User: My target is a pyridoxamine 5'-phosphate oxidase N-terminal domain-containing protein from Actinomycetota.

Target sequence: MKFRVVTSGVKEYAQSMSLGEEKTISVSTFRKSGDGVATPTWVVPLSDGRIGFWTSSRSGKAKRLRNDPRVTIAPCTNRGKVVSGAVTVSGTAQLVAAGPEFDEIQRKVKAKYGVMVPISRFFNTLGHIGKGSFPYGDTGVVVTVES

Starting minibinder: MINFNKEQIKEIDYLMKNVLLPNVTKLMAKAGIDLTGIDLLDEDNQAFILEIMEELYAALAGGMGISSEEEAKEHFKIVKEAFDAHVKYLEENQ

Structure prediction before any mutation:
Amino acid sequence: MKFRVVTSGVKEYAQSMSLGEEKTISVSTFRKSGDGVATPTWVVPLSDGRIGFWTSSRSGKAKRLRNDPRVTIAPCTNRGKVVSGAVTVSGTAQLVAAGPEFDEIQRKVKAKYGVMVPISRFFNTLGHIGKGSFPYGDTGVVVTVES
Amino acid sequence: MINFNKEQIKEIDYLMKNVLLPNVTKLMAKAGIDLTGIDLLDEDNQAFILEIMEELYAALAGGMGISSEEEAKEHFKIVKEAFDAHVKYLEENQ
């Protein structure tokens, strides 16, 4: 095994862990037209070195990811303003609705954001009242960061 | 301006009493502000809670996956109207 190959994998792992530790990341997903849509997103580091977040299965983000799994990611403020000097990274998203990756995302988001989770759920529910079901955090998204 | 039906008013009442207020009370206690038993029939308390909701909504965008500032404005407008309907419900049932 070459030492350089191990070192390259460590850099990619460290980059993913750093992004997973941010309070908020800007995640760009893409329309069929190719236009990017950037959204501020809660994020967690996953035990295998990838990063995860959740979204509604009915969100624009989830719909776009089912069509085009590409993402770009940068640290941002809670309002979505990209942090000055931040490096934007590319990745590929995989949607998961159940299983160990989904369960890890659920646990880690709830642990990281605490009382903000039920408050965020409250806003989601109230802002969609009367418009049929709009599930909260029912879709996990696992991102593999690329170089 | 949104006309919520009786089932929606009951859902709003449940969410305000069992979700928002308990969690906001926990949050504000860490800042030294005691909201236990806050009376939403008091207009100053209504304004204070709504101000907290506005600040929290802005800070919590990442949890909801809102796709744009325009979508966020439309979404929060419904939230504010639901809050106003809740207050009206409490006034009518005091």

Where does the binder sit?

Reply: Its three helices meet a largely hydrophobic helical stretch of the target, including Ile119, Phe122, Phe123 and Leu126. Its second helix also reaches target Trp42 and Trp54. All structures and outcomes here are computed, not measured.

User: Imagine p.Leu20Phe with p.Ser67Glu. Binder Leu20, in the first helix, touches target Phe122, while loop residue Ser67 only grazes the target around Arg64. How would affinity compare?

Reply: Predicted affinity is higher, so both mutations carry forward. Phe20 reaches target Phe122 and Phe123. Glu67 hydrogen-bonds to the backbone of target Gly60 and Lys61 and forms a salt bridge with Arg64. Aromatic packing, charge pairing or both could contribute.

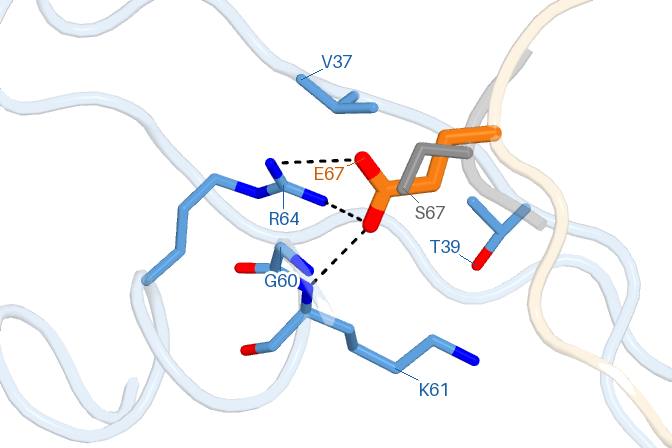
The p.Ser67Glu mutation (old side chain gray, new orange) is shown with target Gly60, Lys61 and Arg64 (blue). Here and below, any dashes link polar atoms that lie close in one sampled model; the text counts only contacts that most of the models share.

User: Tell me if p.Phe20Tyr with p.Ala61Gly compromises binding. Phe20 lies against both target phenylalanines; Ala61 skims target Pro40 and Asn78.

Reply: No, predicted binding is about the same. Tyrosine keeps both aromatic partners, suggesting either ring serves. Without a gain, mutations are dropped and the best design so far stands.

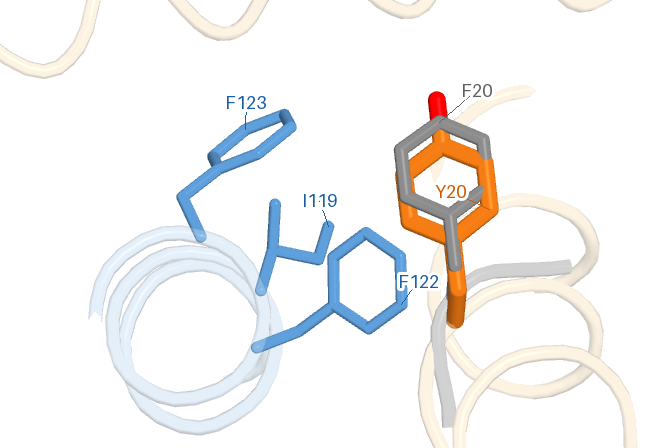
The p.Phe20Tyr mutation is shown with target Ile119, Phe122 and Phe123.

User: Say we introduce p.Glu11Tyr and p.Ala82Tyr. Glu11 hardly reaches target Thr125; Ala82, in the third helix, touches target Leu126. Gain, loss or no real change?

Reply: A large predicted loss. The tyrosines contact those respective partners, but binder Leu15 loses target Leu126. A bulky ring at 82 may crowd that spot.

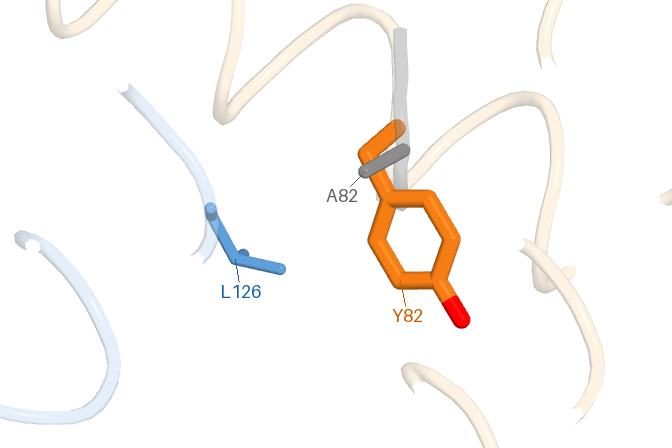
The p.Ala82Tyr mutation is shown with target Leu126.

User: Does p.Phe20Val with p.Leu60Met outperform the best design so far? Phe20 spans the phenylalanine pair, and second-helix Leu60 nestles among target Trp42, Ile119 and Phe123.

Reply: No, it is predicted to underperform badly. Met60 keeps leucine's partners, but Val20 loses target Phe123, and other first-helix contacts disappear. Valine may be too short, though methionine could also fit poorly.

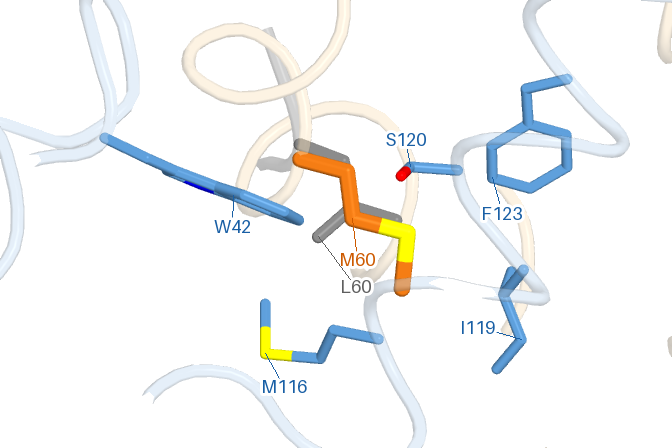
The p.Leu60Met mutation is shown with target Trp42, Ile119 and Phe123.

User: Imagine p.Ala58Trp with p.Ala82Tyr. Ala58 brushes target Asn78 and Arg79; Ala82 meets target Leu126. How would affinity compare?

Reply: It is predicted to be much lower. Trp58 contacts target Arg79, and Tyr82 adds target Ile129, which binder Phe4 and Ile12 lose. Both Tyr82 designs also separate binder Leu15 from target Leu126, suggesting crowding, although neither isolates the mutation.

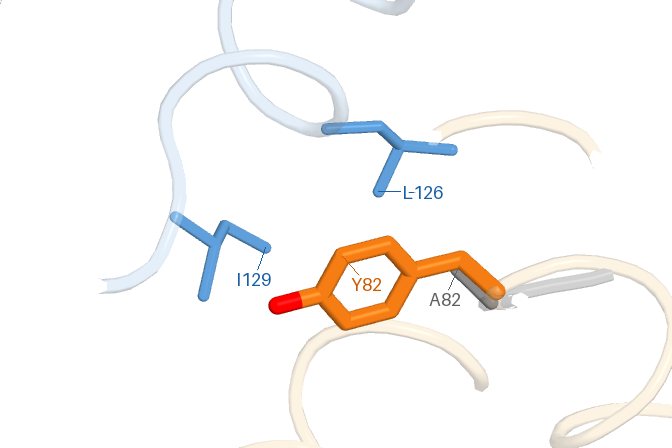
The p.Ala82Tyr mutation is shown with target Leu126 and Ile129.

User: Does p.Glu67Ser with p.Ile78Leu compromise binding? Glu67 pairs with target Arg64; third-helix Ile78 touches target Gly127 and Lys131.

Reply: No, modelled binding holds level. Ser67 loses the salt bridge but keeps a hydrogen bond to target Gly60, while Leu78 adds target His128 and Ile129. Either the bridge matters little or the changes offset.

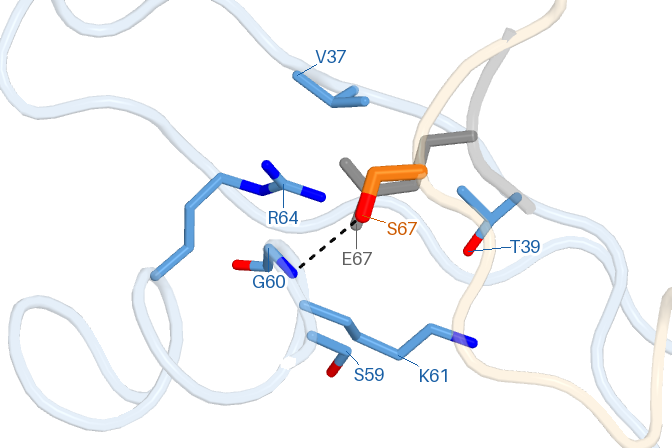
The p.Glu67Ser mutation is shown with target Gly60, Lys61 and Arg64.

User: Say we make p.Gly62Glu and p.Gly63Asp. These second-helix glycines hydrogen-bond through their backbones to target Trp42 and Tyr136, respectively. Gain, loss or neither?

Reply: No real change is predicted. Glu62 rests against target Pro40 and Asp63 against target Trp42, perhaps compensating for the lost hydrogen bonds.

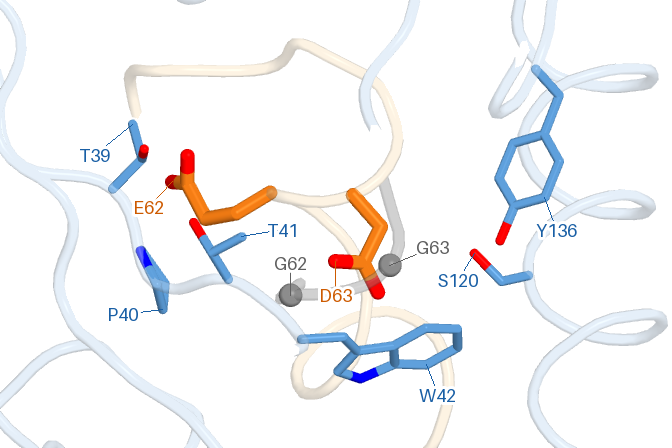
The p.Gly62Glu and p.Gly63Asp mutations are shown with target Pro40, Trp42 and Tyr136.

User: Does p.Glu55Asn with p.Ile66Val outperform the best design so far? Glu55 grazes target Arg79, and loop residue Ile66 skims target Thr39 and Pro40.

Reply: No, they are expected to perform alike. Asn55 has no lasting contact and Val66 stays peripheral, so probably little is at stake.

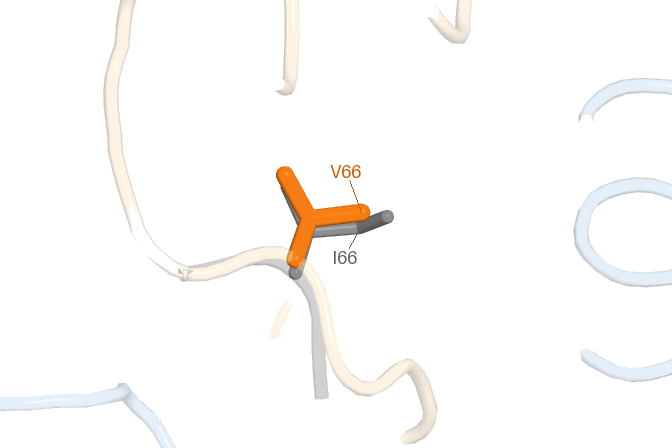
The p.Ile66Val mutation is shown, with no target residue close enough to draw.

User: Picture p.Glu11His with p.Met53Arg. Glu11 lies at the fringe near target Thr125; second-helix Met53 touches target Phe122 and Phe123. How would affinity compare?

Reply: Computed affinity is comparable. His11 stays marginal, Arg53 keeps target Phe123, and binder Phe83 picks up target Phe122. Arginine's long hydrocarbon stem may partly substitute for methionine.

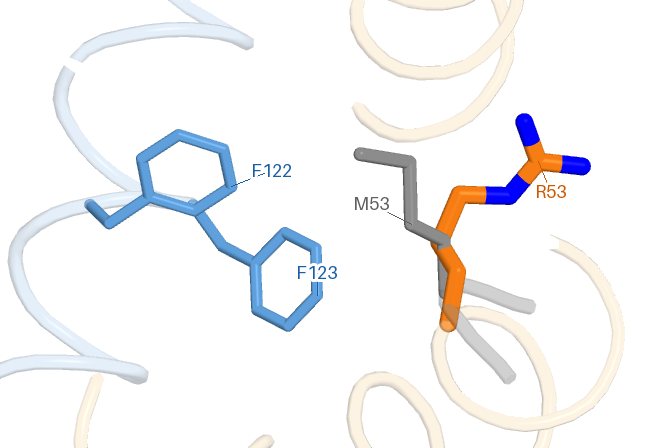
The p.Met53Arg mutation is shown with target Phe122 and Phe123.

User: Tell me if p.Leu56Met with p.Glu67Gln compromises binding. Leu56 contacts target Phe123, and Glu67 pairs with target Arg64.

Reply: No, predicted binding is essentially unchanged. Met56 adds target Ile119, and Gln67 hydrogen-bonds to target Arg64. Both plausibly preserve enough of the original chemistry.

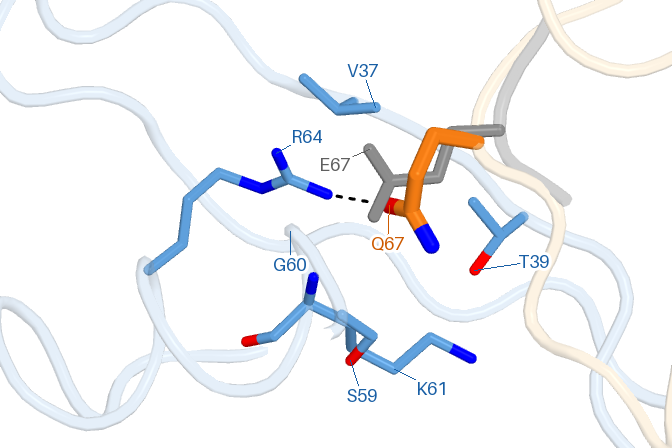
The p.Glu67Gln mutation is shown with target Gly60 and Arg64.

User: Say we introduce p.Met53Val and p.Ile78Leu. Met53 meets both target phenylalanines; Ile78 meets target Gly127 and Lys131. Gain, loss or no change?

Reply: A predicted loss. Val53 gives up target Phe122, and Leu78 gives up target Lys131. Since Leu78 is tolerated in another pairing, valine's short reach and poor helix propensity are likelier causes.

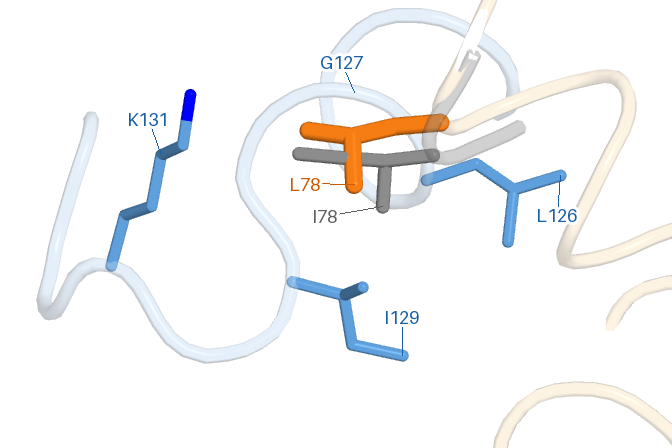
The p.Ile78Leu mutation is shown with target Gly127 and Lys131.

User: Does p.Leu27Val with p.Gly63His outperform the best design so far? First-helix Leu27 touches target Val115; Gly63 offers its backbone to target Tyr136.

Reply: Yes, it is predicted to, and both mutations carry forward. Val27 makes only faint contact. His63 lies against target Trp42 and Trp54, hydrogen-bonds to Trp54 and Tyr136, and bonds backbone to backbone with Pro40. A polar ring seems suited to this aromatic patch.

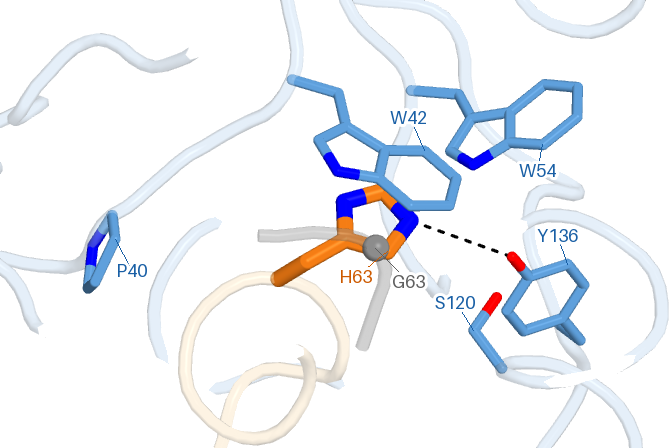
The p.Gly63His mutation is shown with target Pro40, Trp42, Trp54 and Tyr136.

User: Imagine adding p.Leu15Phe and p.Tyr57Ile. First-helix Leu15 touches target Phe122, Thr125 and Leu126; second-helix Tyr57 touches target Phe123. How would affinity compare?

Reply: Modelled affinity is lower. Phe15 retains only target Phe122, while Ile57 still meets target Phe123. The rigid ring may fit less well than leucine, though removing the ring at 57 could also cost.

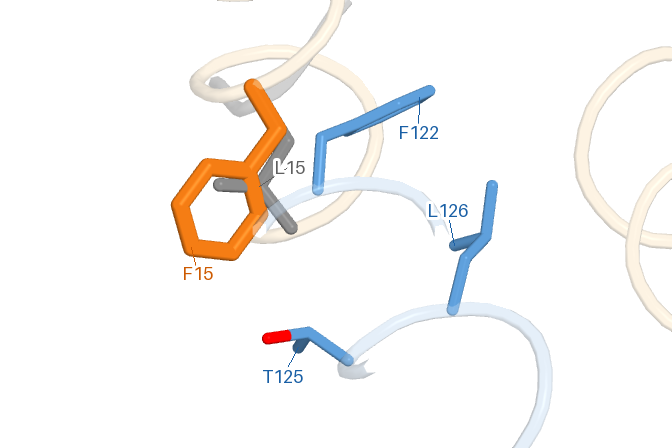
The p.Leu15Phe mutation is shown with target Phe122, Thr125 and Leu126.

User: Does p.Val27Leu with p.Tyr57His compromise binding? Val27 skims target Val115 and Met116; Tyr57 leans on target Phe123.

Reply: No, predicted binding stays level. Leu27 contacts both of its neighbors more fully, and His57 keeps target Phe123. This hints that His63, more than Val27, explains the earlier gain.

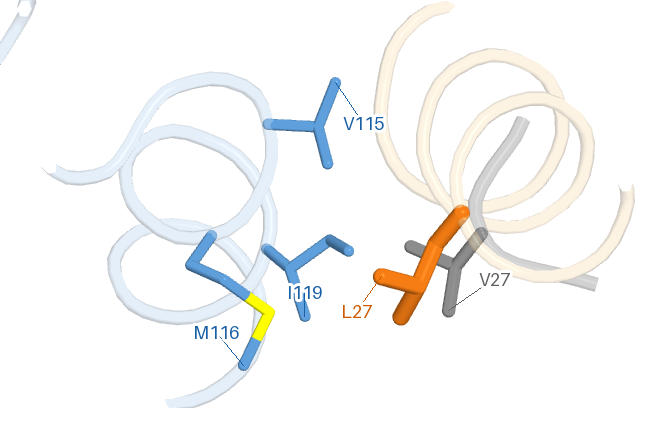
The p.Val27Leu mutation is shown with target Val115, Met116 and Ile119.

User: Say we make p.Asn23Met and p.His63Tyr. First-helix Asn23 touches target Val115, Pro118 and Ile119; His63 engages both target tryptophans. Gain, loss or neither?

Reply: No real change is expected. Met23 keeps the same partners. Tyr63 loses target Trp54 and Tyr136 but keeps Trp42 and hydrogen-bonds to target Thr24, apparently an even trade.

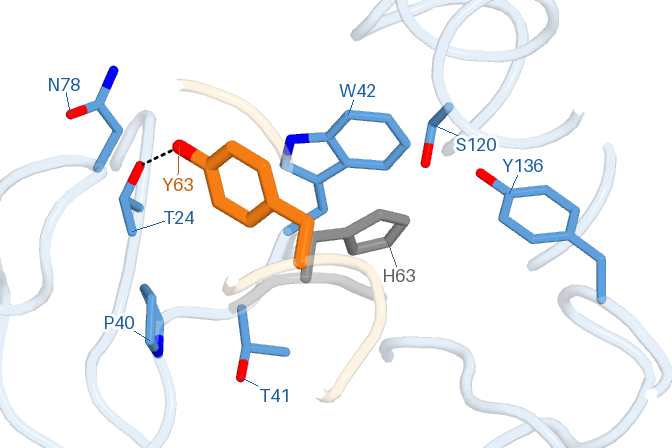
The p.His63Tyr mutation is shown with target Thr24, Pro40 and Trp42.

User: Does p.Leu60Asp with p.Glu67His outperform the best design so far? Leu60 sits among target Trp42, Ile119 and Phe123; Glu67 pairs with target Arg64.

Reply: No, predicted binding is far weaker. Asp60 merely grazes target Trp42, and His67 loses the salt bridge. Because position 67 tolerates other replacements, placing a charge in the hydrophobic pocket is probably the main cost.

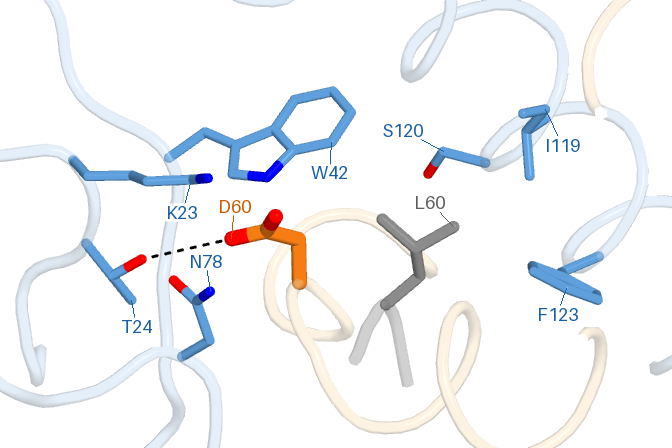
The p.Leu60Asp mutation is shown with target Trp42, Ile119 and Phe123.

User: Imagine p.His63Trp with p.His75Asn. His63 hydrogen-bonds to target Trp54 and Tyr136; third-helix His75 rests against target Gly127 and His128. How would affinity compare?

Reply: Predicted affinity is lower. Trp63 touches both target tryptophans but lacks those hydrogen bonds, and Asn75 scarcely reaches the target. Either loss could be responsible.

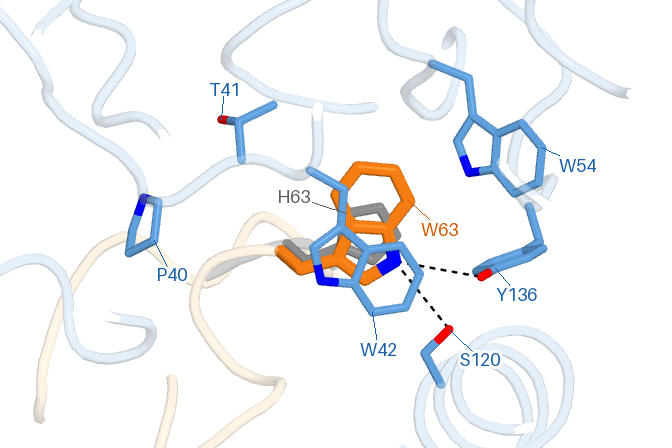
The p.His63Trp mutation is shown with target Trp42, Trp54 and Tyr136.

User: Which design is best overall?

Reply: The one combining p.Leu20Phe, p.Leu27Val, p.Gly63His and p.Ser67Glu. It is predicted to bind far better than the start, with a confidently modelled interface.

Its sequence: MINFNKEQIKEIDYLMKNVFLPNVTKVMAKAGIDLTGIDLLDEDNQAFILEIMEELYAALAGHMGIESEEEAKEHFKIVKEAFDAHVKYLEENQ

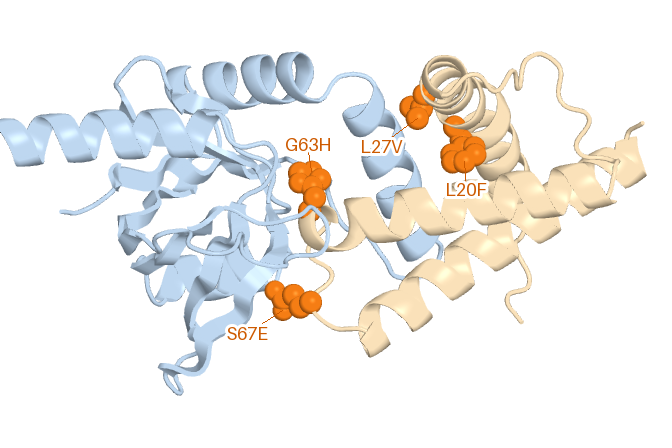
The final complex is shown with the target pale blue, the binder pale orange and mutated side chains as orange spheres.

User: What does this target want from a binder?

Reply: The predictions favor hydrophobic cover over target Ile119, Phe122, Phe123 and Leu126. On the binder, that means an aromatic ring at 20, leucines at 15 and 60, a long side chain at 53 and a small one at 82. They also favor a hydrogen-bonding ring, histidine or tyrosine, at 63 beside target Trp42, and keeping binder His75. Position 67 accepts glutamate, glutamine or serine.

Because the mutations come in pairs, these individual preferences are inferences. With that caution, the predictions argue against charge at 60, bulk at 82, valine at 20 or 53, and possibly phenylalanine at 15 or tryptophan at 63.